Reading a nanobody interface, swap by swap

The starting design is a 122-residue nanobody modelled against an ASCH domain-containing protein from Lactobacillaceae. Its CDR2 loop runs along the edge of a target strand, CDR3 lies over the target's N-terminal strand, and CDR1 and the framework add contacts nearby. Every structure and outcome here comes from computation, not experiment.

Target sequence: MDIRLDDELFEKISAGTKTVEVFLNDDQMKHFGVGDTLAIHRASNEDDYILTSAWSIKKCRSIAEVYQKFSEKAVGLSSKELARLYPAEKVKRHGLLAIKIKLLKPNYE

Starting nanobody: QVQLVESGGGSVQAGGSLRLSCAASGSTISTYFMGWYRQAPGKQRELVAAIASGGRPGYADFVKGRFTISRDNAKNTVYLQMNSLKPEDTAVYYCKAARFGGEGGYATQDYWGQGTQVTVSS

Predicted complex (target, then binder):
């Protein structure tokens, strides 16, 4: 699965400080499971990407539940910032997935 | 529309090599993120290797240096060189072309080939 993140969030993934990615639990995520690969692209240069693996998937009913389980540092966003990405109506309708990610090893020659 | 056709699959003994090809038509792949995925019976499809439009490759951990992805934009083709094959590499291998587009989602526009069977005997 390929996604793109704003440069600030991409840098937090690269640095290892953001270890949790949050999605709506909608139809796009229906077949995504533990062990699946998430390729994360930098928004300013989509050729710059990091391969990650889903280590753990937690279903959350609300943004508040995400931050009961994970720190703002691990998510890379405050509660307010996450609420701006996911409208309350969609969160109520679908719920959220909080996915712990593990960076895959560097490329081989 | 991009159409992808995989070839080069077959049967090989453990320790052997195969080279998969993915020929694209309908559009140039020069701006696409290309990837190889595999699916064994009863398992989910999993990434094997990816290659950015600029040619930077990436690999799943299980590859461990055995496979090499490459692209030839002049031939509109992507390759997967598979060496030191193991029985657990037995699967249908799919080529994927992906490009970010459309508002309101994180997902790419994805195009898939039909797959090519790779069988590795012990």
């Amino acid at each position: 699965m390929d996604i793109r993140l704003d440069d600030e969030l991409f840098e937090k993934i690269s640095a290892g400080t953001k270890t949790v990615e949050v999605f709506l639990n909608d139809d796009q995520m229906k077949h995504f499971g533990v062990g699946d690969t998430l390729a994360i692209h930098r928004a300013s240069n989509e050729d710059d990407y990091i391969l990650t693996s889903a280590w753990s998937i937690k279903k959350c009913r609300s943004i508040a539940e995400v931050y009961q389980k994970f720190s703002e540092k691990a998510v890379g966003l405050s509660s307010k910032e996450l609420a701006r990405l996911y409208p309350a109506e969609k969160v109520k309708r679908h719920g959220l997935l909080a996915i712990k990610i593990k960076l895959l090893k560097p490329n081989y020659e | 529309q991009v159409q992808l056709v995989e070839s080069g699959g077959g049967s090989v003994q453990a320790g052997g090599s195969l080279r998969l090809s993915c020929a694209a038509s309908g559009s140039t792949i020069s701006t696409y993120f290309m990837g190889w995925y595999r699916q064994a019976p009863g398992k989910q499809r999993e990434l094997v290797a990816a290659i950015a439009s600029g040619g930077r490759p990436g690999y799943a951990d299980f590859v461990k240096g055995r496979f090499t992805i490459s692209r030839d934009n002049a031939k509109n083709t992507v390759y997967l060189q598979m060496n030191s094959l193991k029985p657990e590499d037995t699967a249908v291998y799919y080529c994927k072309a992906a490009r970010f587009g459309g508002e309101g989602g994180y997902a790419t526009q994805d195009y898939w080939g039909q797959g090519t069977q790779v069988t590795v005997s012990s």

Numbering is sequential along each chain, with no antibody scheme. Swaps are always in the binder, and each trial is compared with the baseline, the best design up to that point.

1. Q: Binder Phe33 rests on target His41, and Phe100 covers target Asp2, Ile3, Arg4, His41 and Glu46. How would F33H with F100T change engagement? A: Predicted engagement weakens sharply, and no reliable pose emerges. Both replacements are smaller and more polar, so they probably leave the surface around target His41 poorly covered.

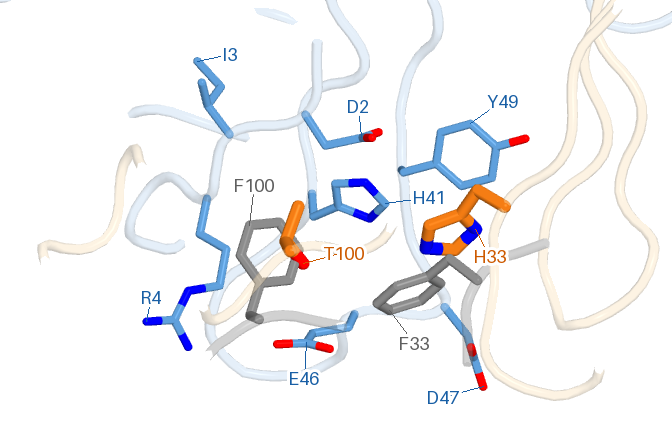
F100T and F33H near target Arg4 and His41, with old side chains gray, new ones orange and target residues blue. The close-ups each come from a single predicted structure, whose polar contacts are dashed; some don't hold up in repeat predictions, and the text doesn't count them.

2. Q: Binder Arg56 hydrogen-bonds with target Tyr49, while Tyr106 lies against target Ile3 and Phe23. Is the effect of R56Y with Y106P on affinity positive, negative or null? A: Strongly negative, by prediction. The model cannot place this variant confidently. Losing arginine's hydrogen-bonding tip could be responsible, as could trading a broad ring for proline.

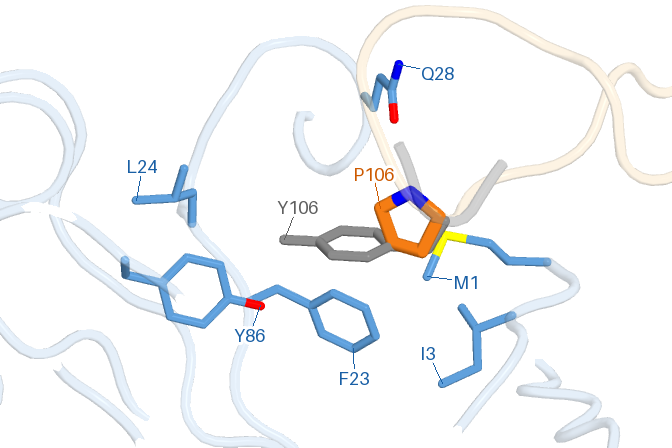
Y106P beside target Ile3, Phe23 and Gln28.

3. Q: Binder Ser53 bonds to target Asp47 through both backbone and side chain, and Pro57 grazes target Tyr49. Does S53G with P57V strengthen or weaken the complex? A: The modelled complex weakens greatly, leaving no dependable arrangement. Glycine has no hydroxyl to offer the aspartate, and both swaps may make CDR2 floppier.

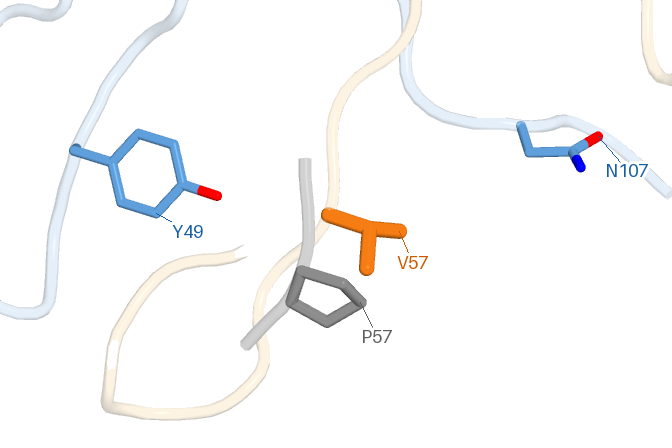
P57V near target Tyr49 and Asn107.

4. Q: Binder Thr28 and Gly105 have no lasting contacts, and Tyr106 meets target Ile3 and Phe23. What would T28S, G105L and Y106F do to engagement? A: They strengthen it in the prediction, and all three enter the baseline. Leu105 nestles against target Ile3 and Phe23 and pairs its backbone with target Arg4, which binder Gly102 now also bonds. Phe106 extends its reach to target Met1, Gln28 and Met29, while Ser28 stays clear. Burying more hydrophobic surface probably helps, though no swap is isolated.

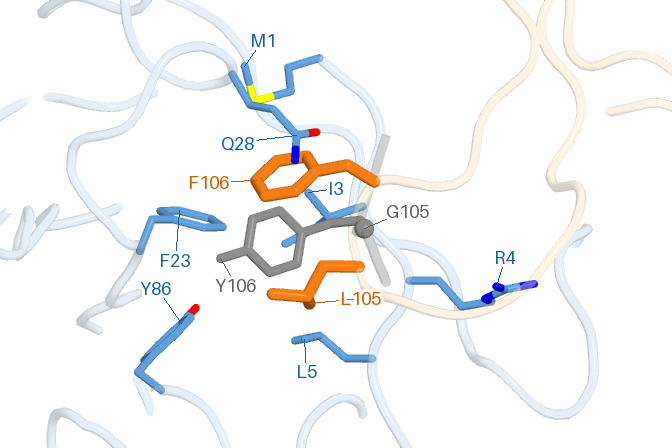
Y106F and G105L among target Met1, Ile3, Arg4 and Phe23.

5. Q: Binder Ile51 skims target Tyr49, Gly58 makes a backbone hydrogen bond to it, and Leu105 contacts target Ile3, Arg4 and Phe23. Which way do I51V, G58S and L105N move affinity? A: Predicted affinity falls steeply. Asn105 keeps the backbone bond to target Arg4 but loses the hydrophobic contacts. Ser58 leans on target Tyr49 and Leu51 without glycine's bond, and Val51 changes little. A polar amide seems ill suited to leucine's oily patch, though position 58 may share the cost.

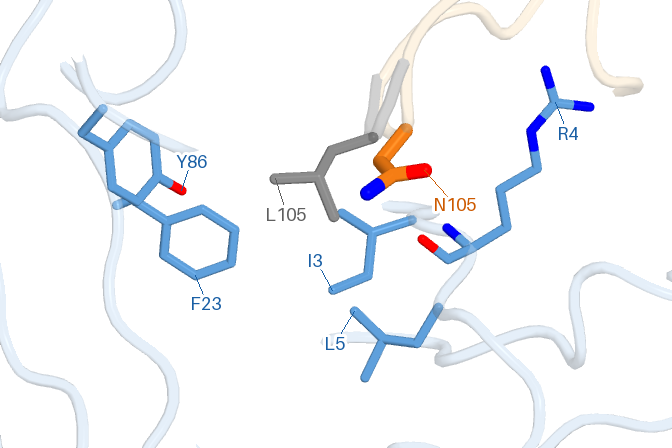
L105N near target Ile3, Arg4 and Phe23.

6. Q: Binder Gly102 has a backbone bond to target Arg4, and Ala107 has no steady partner. Does G102S with A107P tighten or loosen the complex? A: The computed complex becomes much stronger, and both swaps join the baseline. Pro107 settles against target Asp2. Ser102 only brushes target Arg4, but the backbones of binder Gly101 and Glu103 now bond to it. Proline may stiffen CDR3 in a helpful shape, although the credit belongs to the pair.

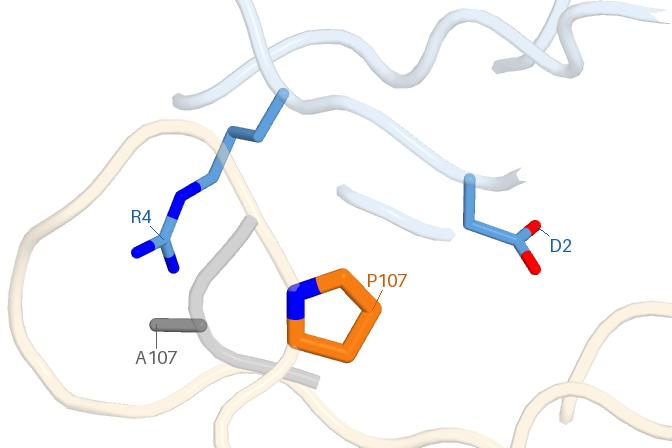
A107P beside target Asp2 and Arg4.

7. Q: In this baseline, binder Arg56 forms salt bridges with target Asp48 and Glu109 alongside its bonds to target Tyr49. Phe100 still spans target Asp2, Ile3, Arg4, His41 and Glu46. How would R56S with F100Y alter engagement? A: Modelled engagement drops heavily, with no convincing pose. Serine is short and uncharged, so it cannot replace the salt bridges, and tyrosine's hydroxyl may crowd a snug site.

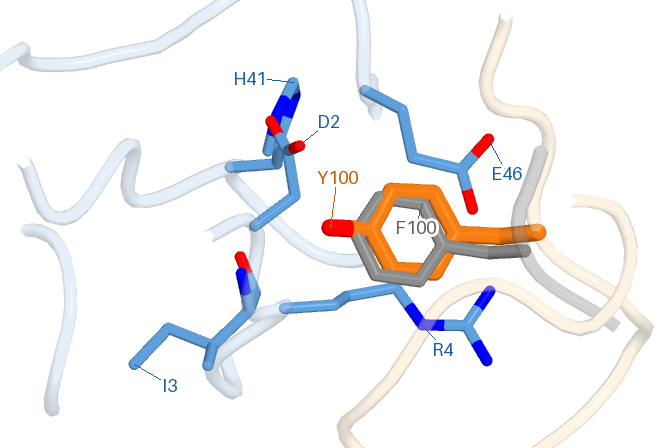
F100Y among target Asp2, Ile3, Arg4, His41 and Glu46.

8. Q: Binder Arg56 holds target Asp48, Tyr49 and Glu109, and Glu103 bonds through its backbone to target Arg4. Is R56K with E103W positive, negative or null for affinity? A: Very negative, the model predicts, and placement becomes uncertain. Lysine keeps the charge but may not match arginine's spread of hydrogen bonds. Bulky tryptophan could equally upset CDR3.

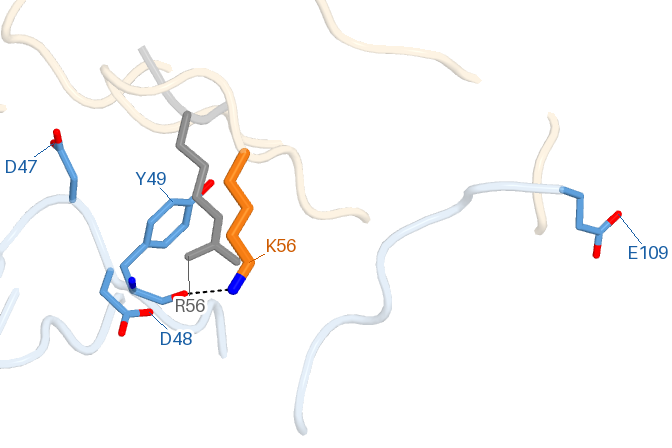
R56K near target Asp48, Tyr49 and Glu109.

9. Q: Binder Phe33 now touches target Asp2, Ala39, His41 and Tyr49, while Arg56 bridges to target Asp48 and Glu109. Does F33V with R56H strengthen or weaken the complex? A: It weakens the predicted complex considerably. Val33 reaches only target His41, and His56 keeps just a backbone bond to target Tyr49. Binder Ala50 gains a bond to that tyrosine as Pro57 loses one. The shorter side chains probably sacrifice both coverage and charge pairing.

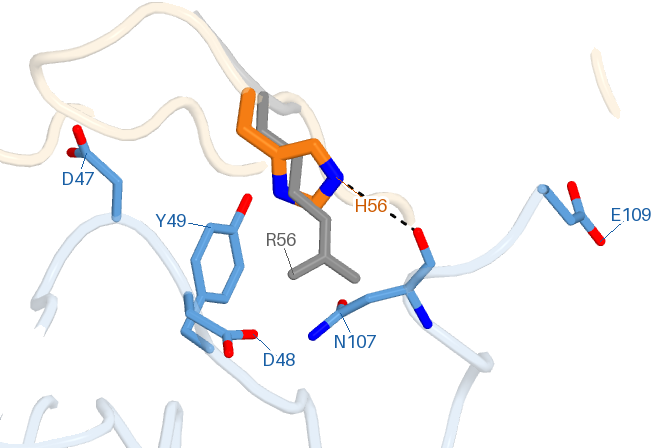
R56H near target Asp48, Tyr49 and Glu109.

10. Q: Binder Ala52 sits against target Asp47 and Tyr49, and Leu105 against target Ile3 and Phe23. How would engagement respond to A52T with L105G? A: It is expected to weaken severely, and no trustworthy pose is found. Branched threonine may not fit alanine's small space, while glycine removes leucine's hydrophobic contact.

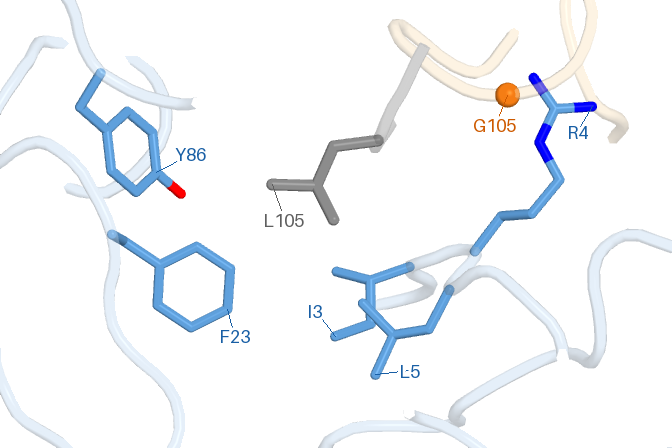
L105G, with the variant overlaid on the earlier design's pose, near target Ile3 and Phe23.

11. Q: Binder Gln109 and Asp110 make no persistent contact with the target. What is the effect of Q109E with D110E on affinity? A: Positive, as computed, and both swaps pass into the baseline. Neither glutamate gains a steady partner, so the contacts do not explain the improvement.

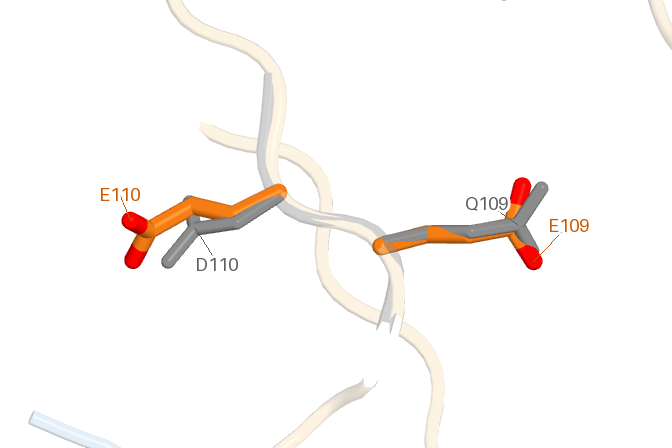
Q109E and D110E, with no target residue close enough to draw.

12. Q: Binder Gly54 makes a backbone bond to target Asp47, and Ser102 lightly touches target Arg4. Does G54L with S102P strengthen or weaken the complex? A: Neither, by prediction, so the baseline stands. Leu54 keeps the bond and adds contact with target Asp47, Pro102 remains peripheral, and binder Asp61 meets target Leu104. Both sites appear to have some room, unless the effects cancel.

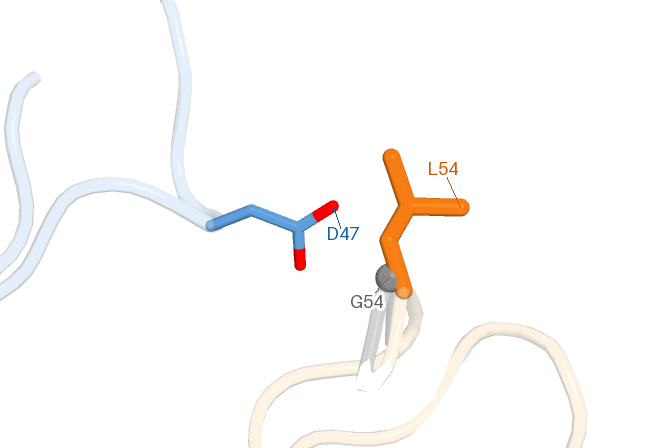
G54L beside target Asp47.

13. Q: Binder Ser102 skims target Arg4, while Leu105 pairs with that residue's backbone and covers target Ile3 and Phe23. How would S102D with L105G change engagement? A: Predicted engagement weakens. Asp102 forms no salt bridge with target Arg4, and Gly105 retains only the backbone pairing. Binder Asp61 gains a bond to target Lys105, but the missing leucine side chain likely matters more.

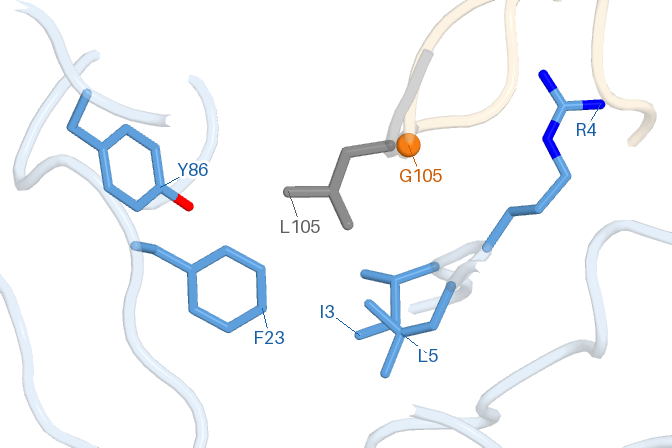
L105G near target Ile3, Arg4 and Phe23.

14. Q: Binder Gly58 bonds to target Tyr49, and Tyr59 brushes target Leu51, Leu104 and Asn107. Is G58N with Y59N positive, negative or null for affinity? A: Negative in the model. Asn58 keeps the bond and presses on target Tyr49 and Leu51, while Asn59 loses touch. Binder Arg56 and Pro57 each lose a bond to target Tyr49, suggesting that the swaps nudge CDR2 out of alignment.

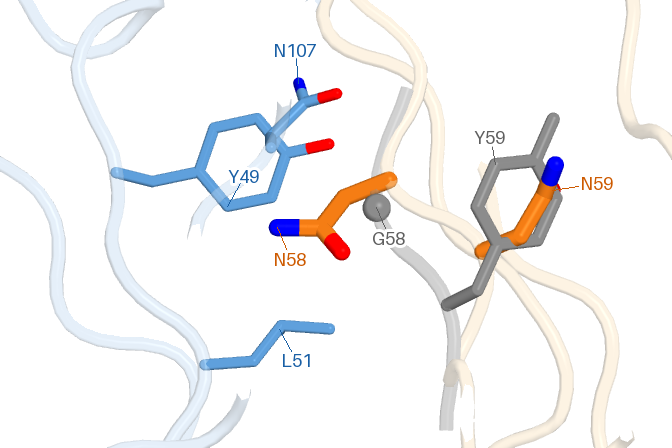
G58N and Y59N near target Tyr49, Leu51 and Asn107.

15. Q: Binder Pro57 and Gly101 make backbone bonds to target Tyr49 and Arg4, respectively, and Tyr59 lies lightly by target Leu51. Do P57F, Y59Q and G101Y strengthen or weaken the complex? A: They weaken the computed complex greatly. Phe57 meets target Glu109 instead, Gln59 stays marginal and Tyr101 merely grazes target Arg4. Binder Arg56 and Glu103 also lose bonds, though Ser102 gains one, and binder Glu110 nears the like-charged target Asp2. The new rings probably distort both loops.

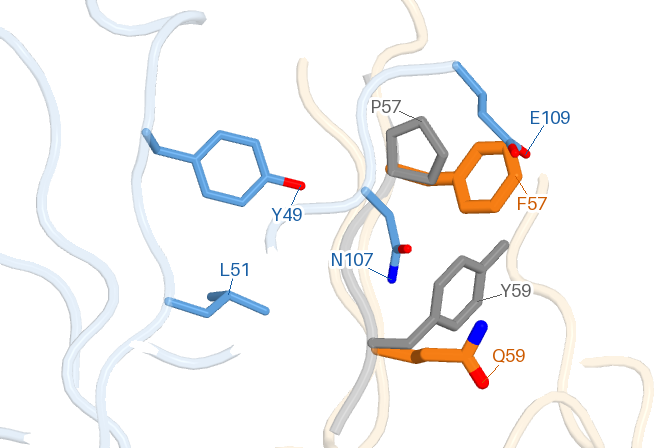
P57F and Y59Q near target Tyr49, Leu51 and Glu109.

16. Q: Binder Gly54 bonds to target Asp47, and Leu105 fits against target Ile3 and Phe23. What would G54Y with L105F do to engagement? A: They are predicted to weaken it. Tyr54 touches target Asp47 without the bond. Phe105 keeps its backbone pairing but shifts to target Leu5 and Tyr86, and binder Arg56 and Pro57 loosen their hold on target Tyr49. Shape seems to matter as well as hydrophobicity.

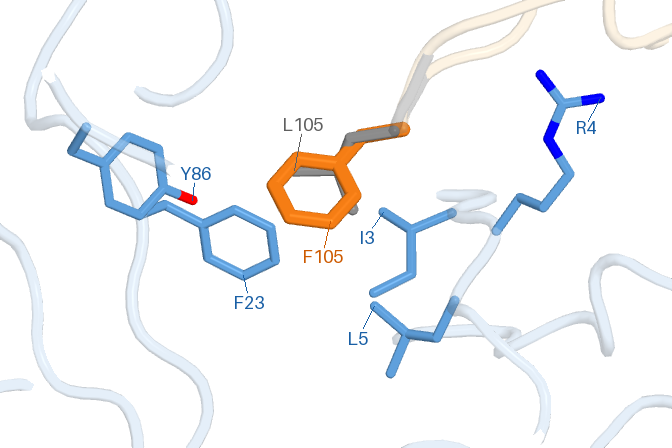
L105F among target Ile3, Leu5, Phe23 and Tyr86.

17. Q: Binder Pro57 bonds through its backbone to target Tyr49, and Phe100 covers target Asp2, Ile3, Arg4, His41 and Glu46. How does P57K with F100M affect affinity? A: The expected effect is strongly negative. Lys57 loses the bond, while binder Tyr59 gains contact with target Asn107. Met100 touches the same residues as phenylalanine did. Giving up two rigid side chains may be the cost, but their shares cannot be separated.

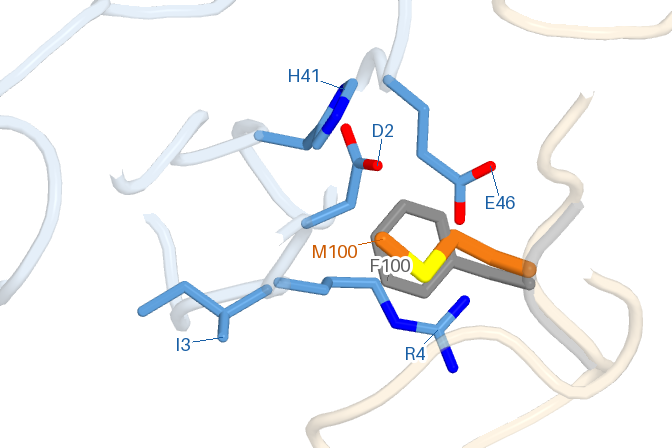
F100M among target Asp2, Ile3, Arg4, His41 and Glu46.

The best design overall comes from trial 11 and carries T28S, G102S, G105L, Y106F, A107P, Q109E and D110E. It is predicted to bind far better than the start, with a confidently modelled interface.

Final nanobody: QVQLVESGGGSVQAGGSLRLSCAASGSSISTYFMGWYRQAPGKQRELVAAIASGGRPGYADFVKGRFTISRDNAKNTVYLQMNSLKPEDTAVYYCKAARFGSEGLFPTEEYWGQGTQVTVSS

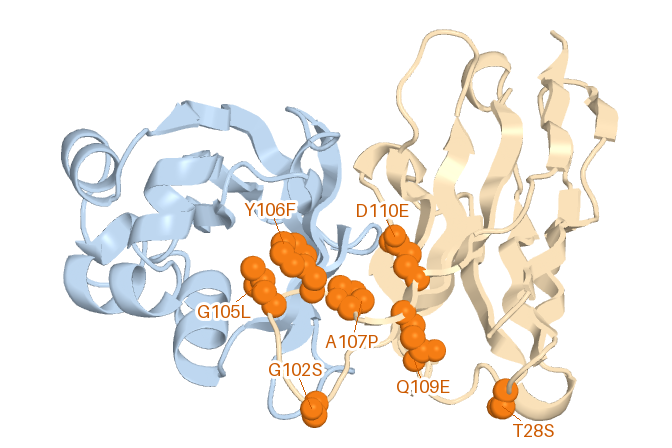
The final complex, with the target pale blue, the binder pale orange and side chains that differ from the start as orange spheres.

So what does this target want? Since swaps always come in groups, preferences at single positions remain inferences. In CDR2, the predictions favor a backbone aligned with target Asp47 and Tyr49, supported by small Ala52 and Gly58, a hydroxyl at Ser53, rigid Pro57, and Arg56 paired with target Asp48. Around target His41, they favor the binder's Phe33 and Phe100 rings.

In CDR3, they favor hydrophobic Leu105 and Phe106 against target Ile3 and Phe23, with binder Gly101, Glu103, Gly104 and Leu105 offering backbone bonds to target Arg4. Binder Lys96 and Pro107 meet target Asp2, and framework Leu47 covers target Thr37 and Leu51. Binder positions 54 and 102 seem to allow some variety.

The predictions argue against replacing binder Arg56, Pro57 or Phe100, even conservatively, against shrinking Phe33, and against glycine, a polar amide or an aromatic ring at position 105. They also discourage added bulk wherever it costs the backbone hydrogen bonds that align the two loops.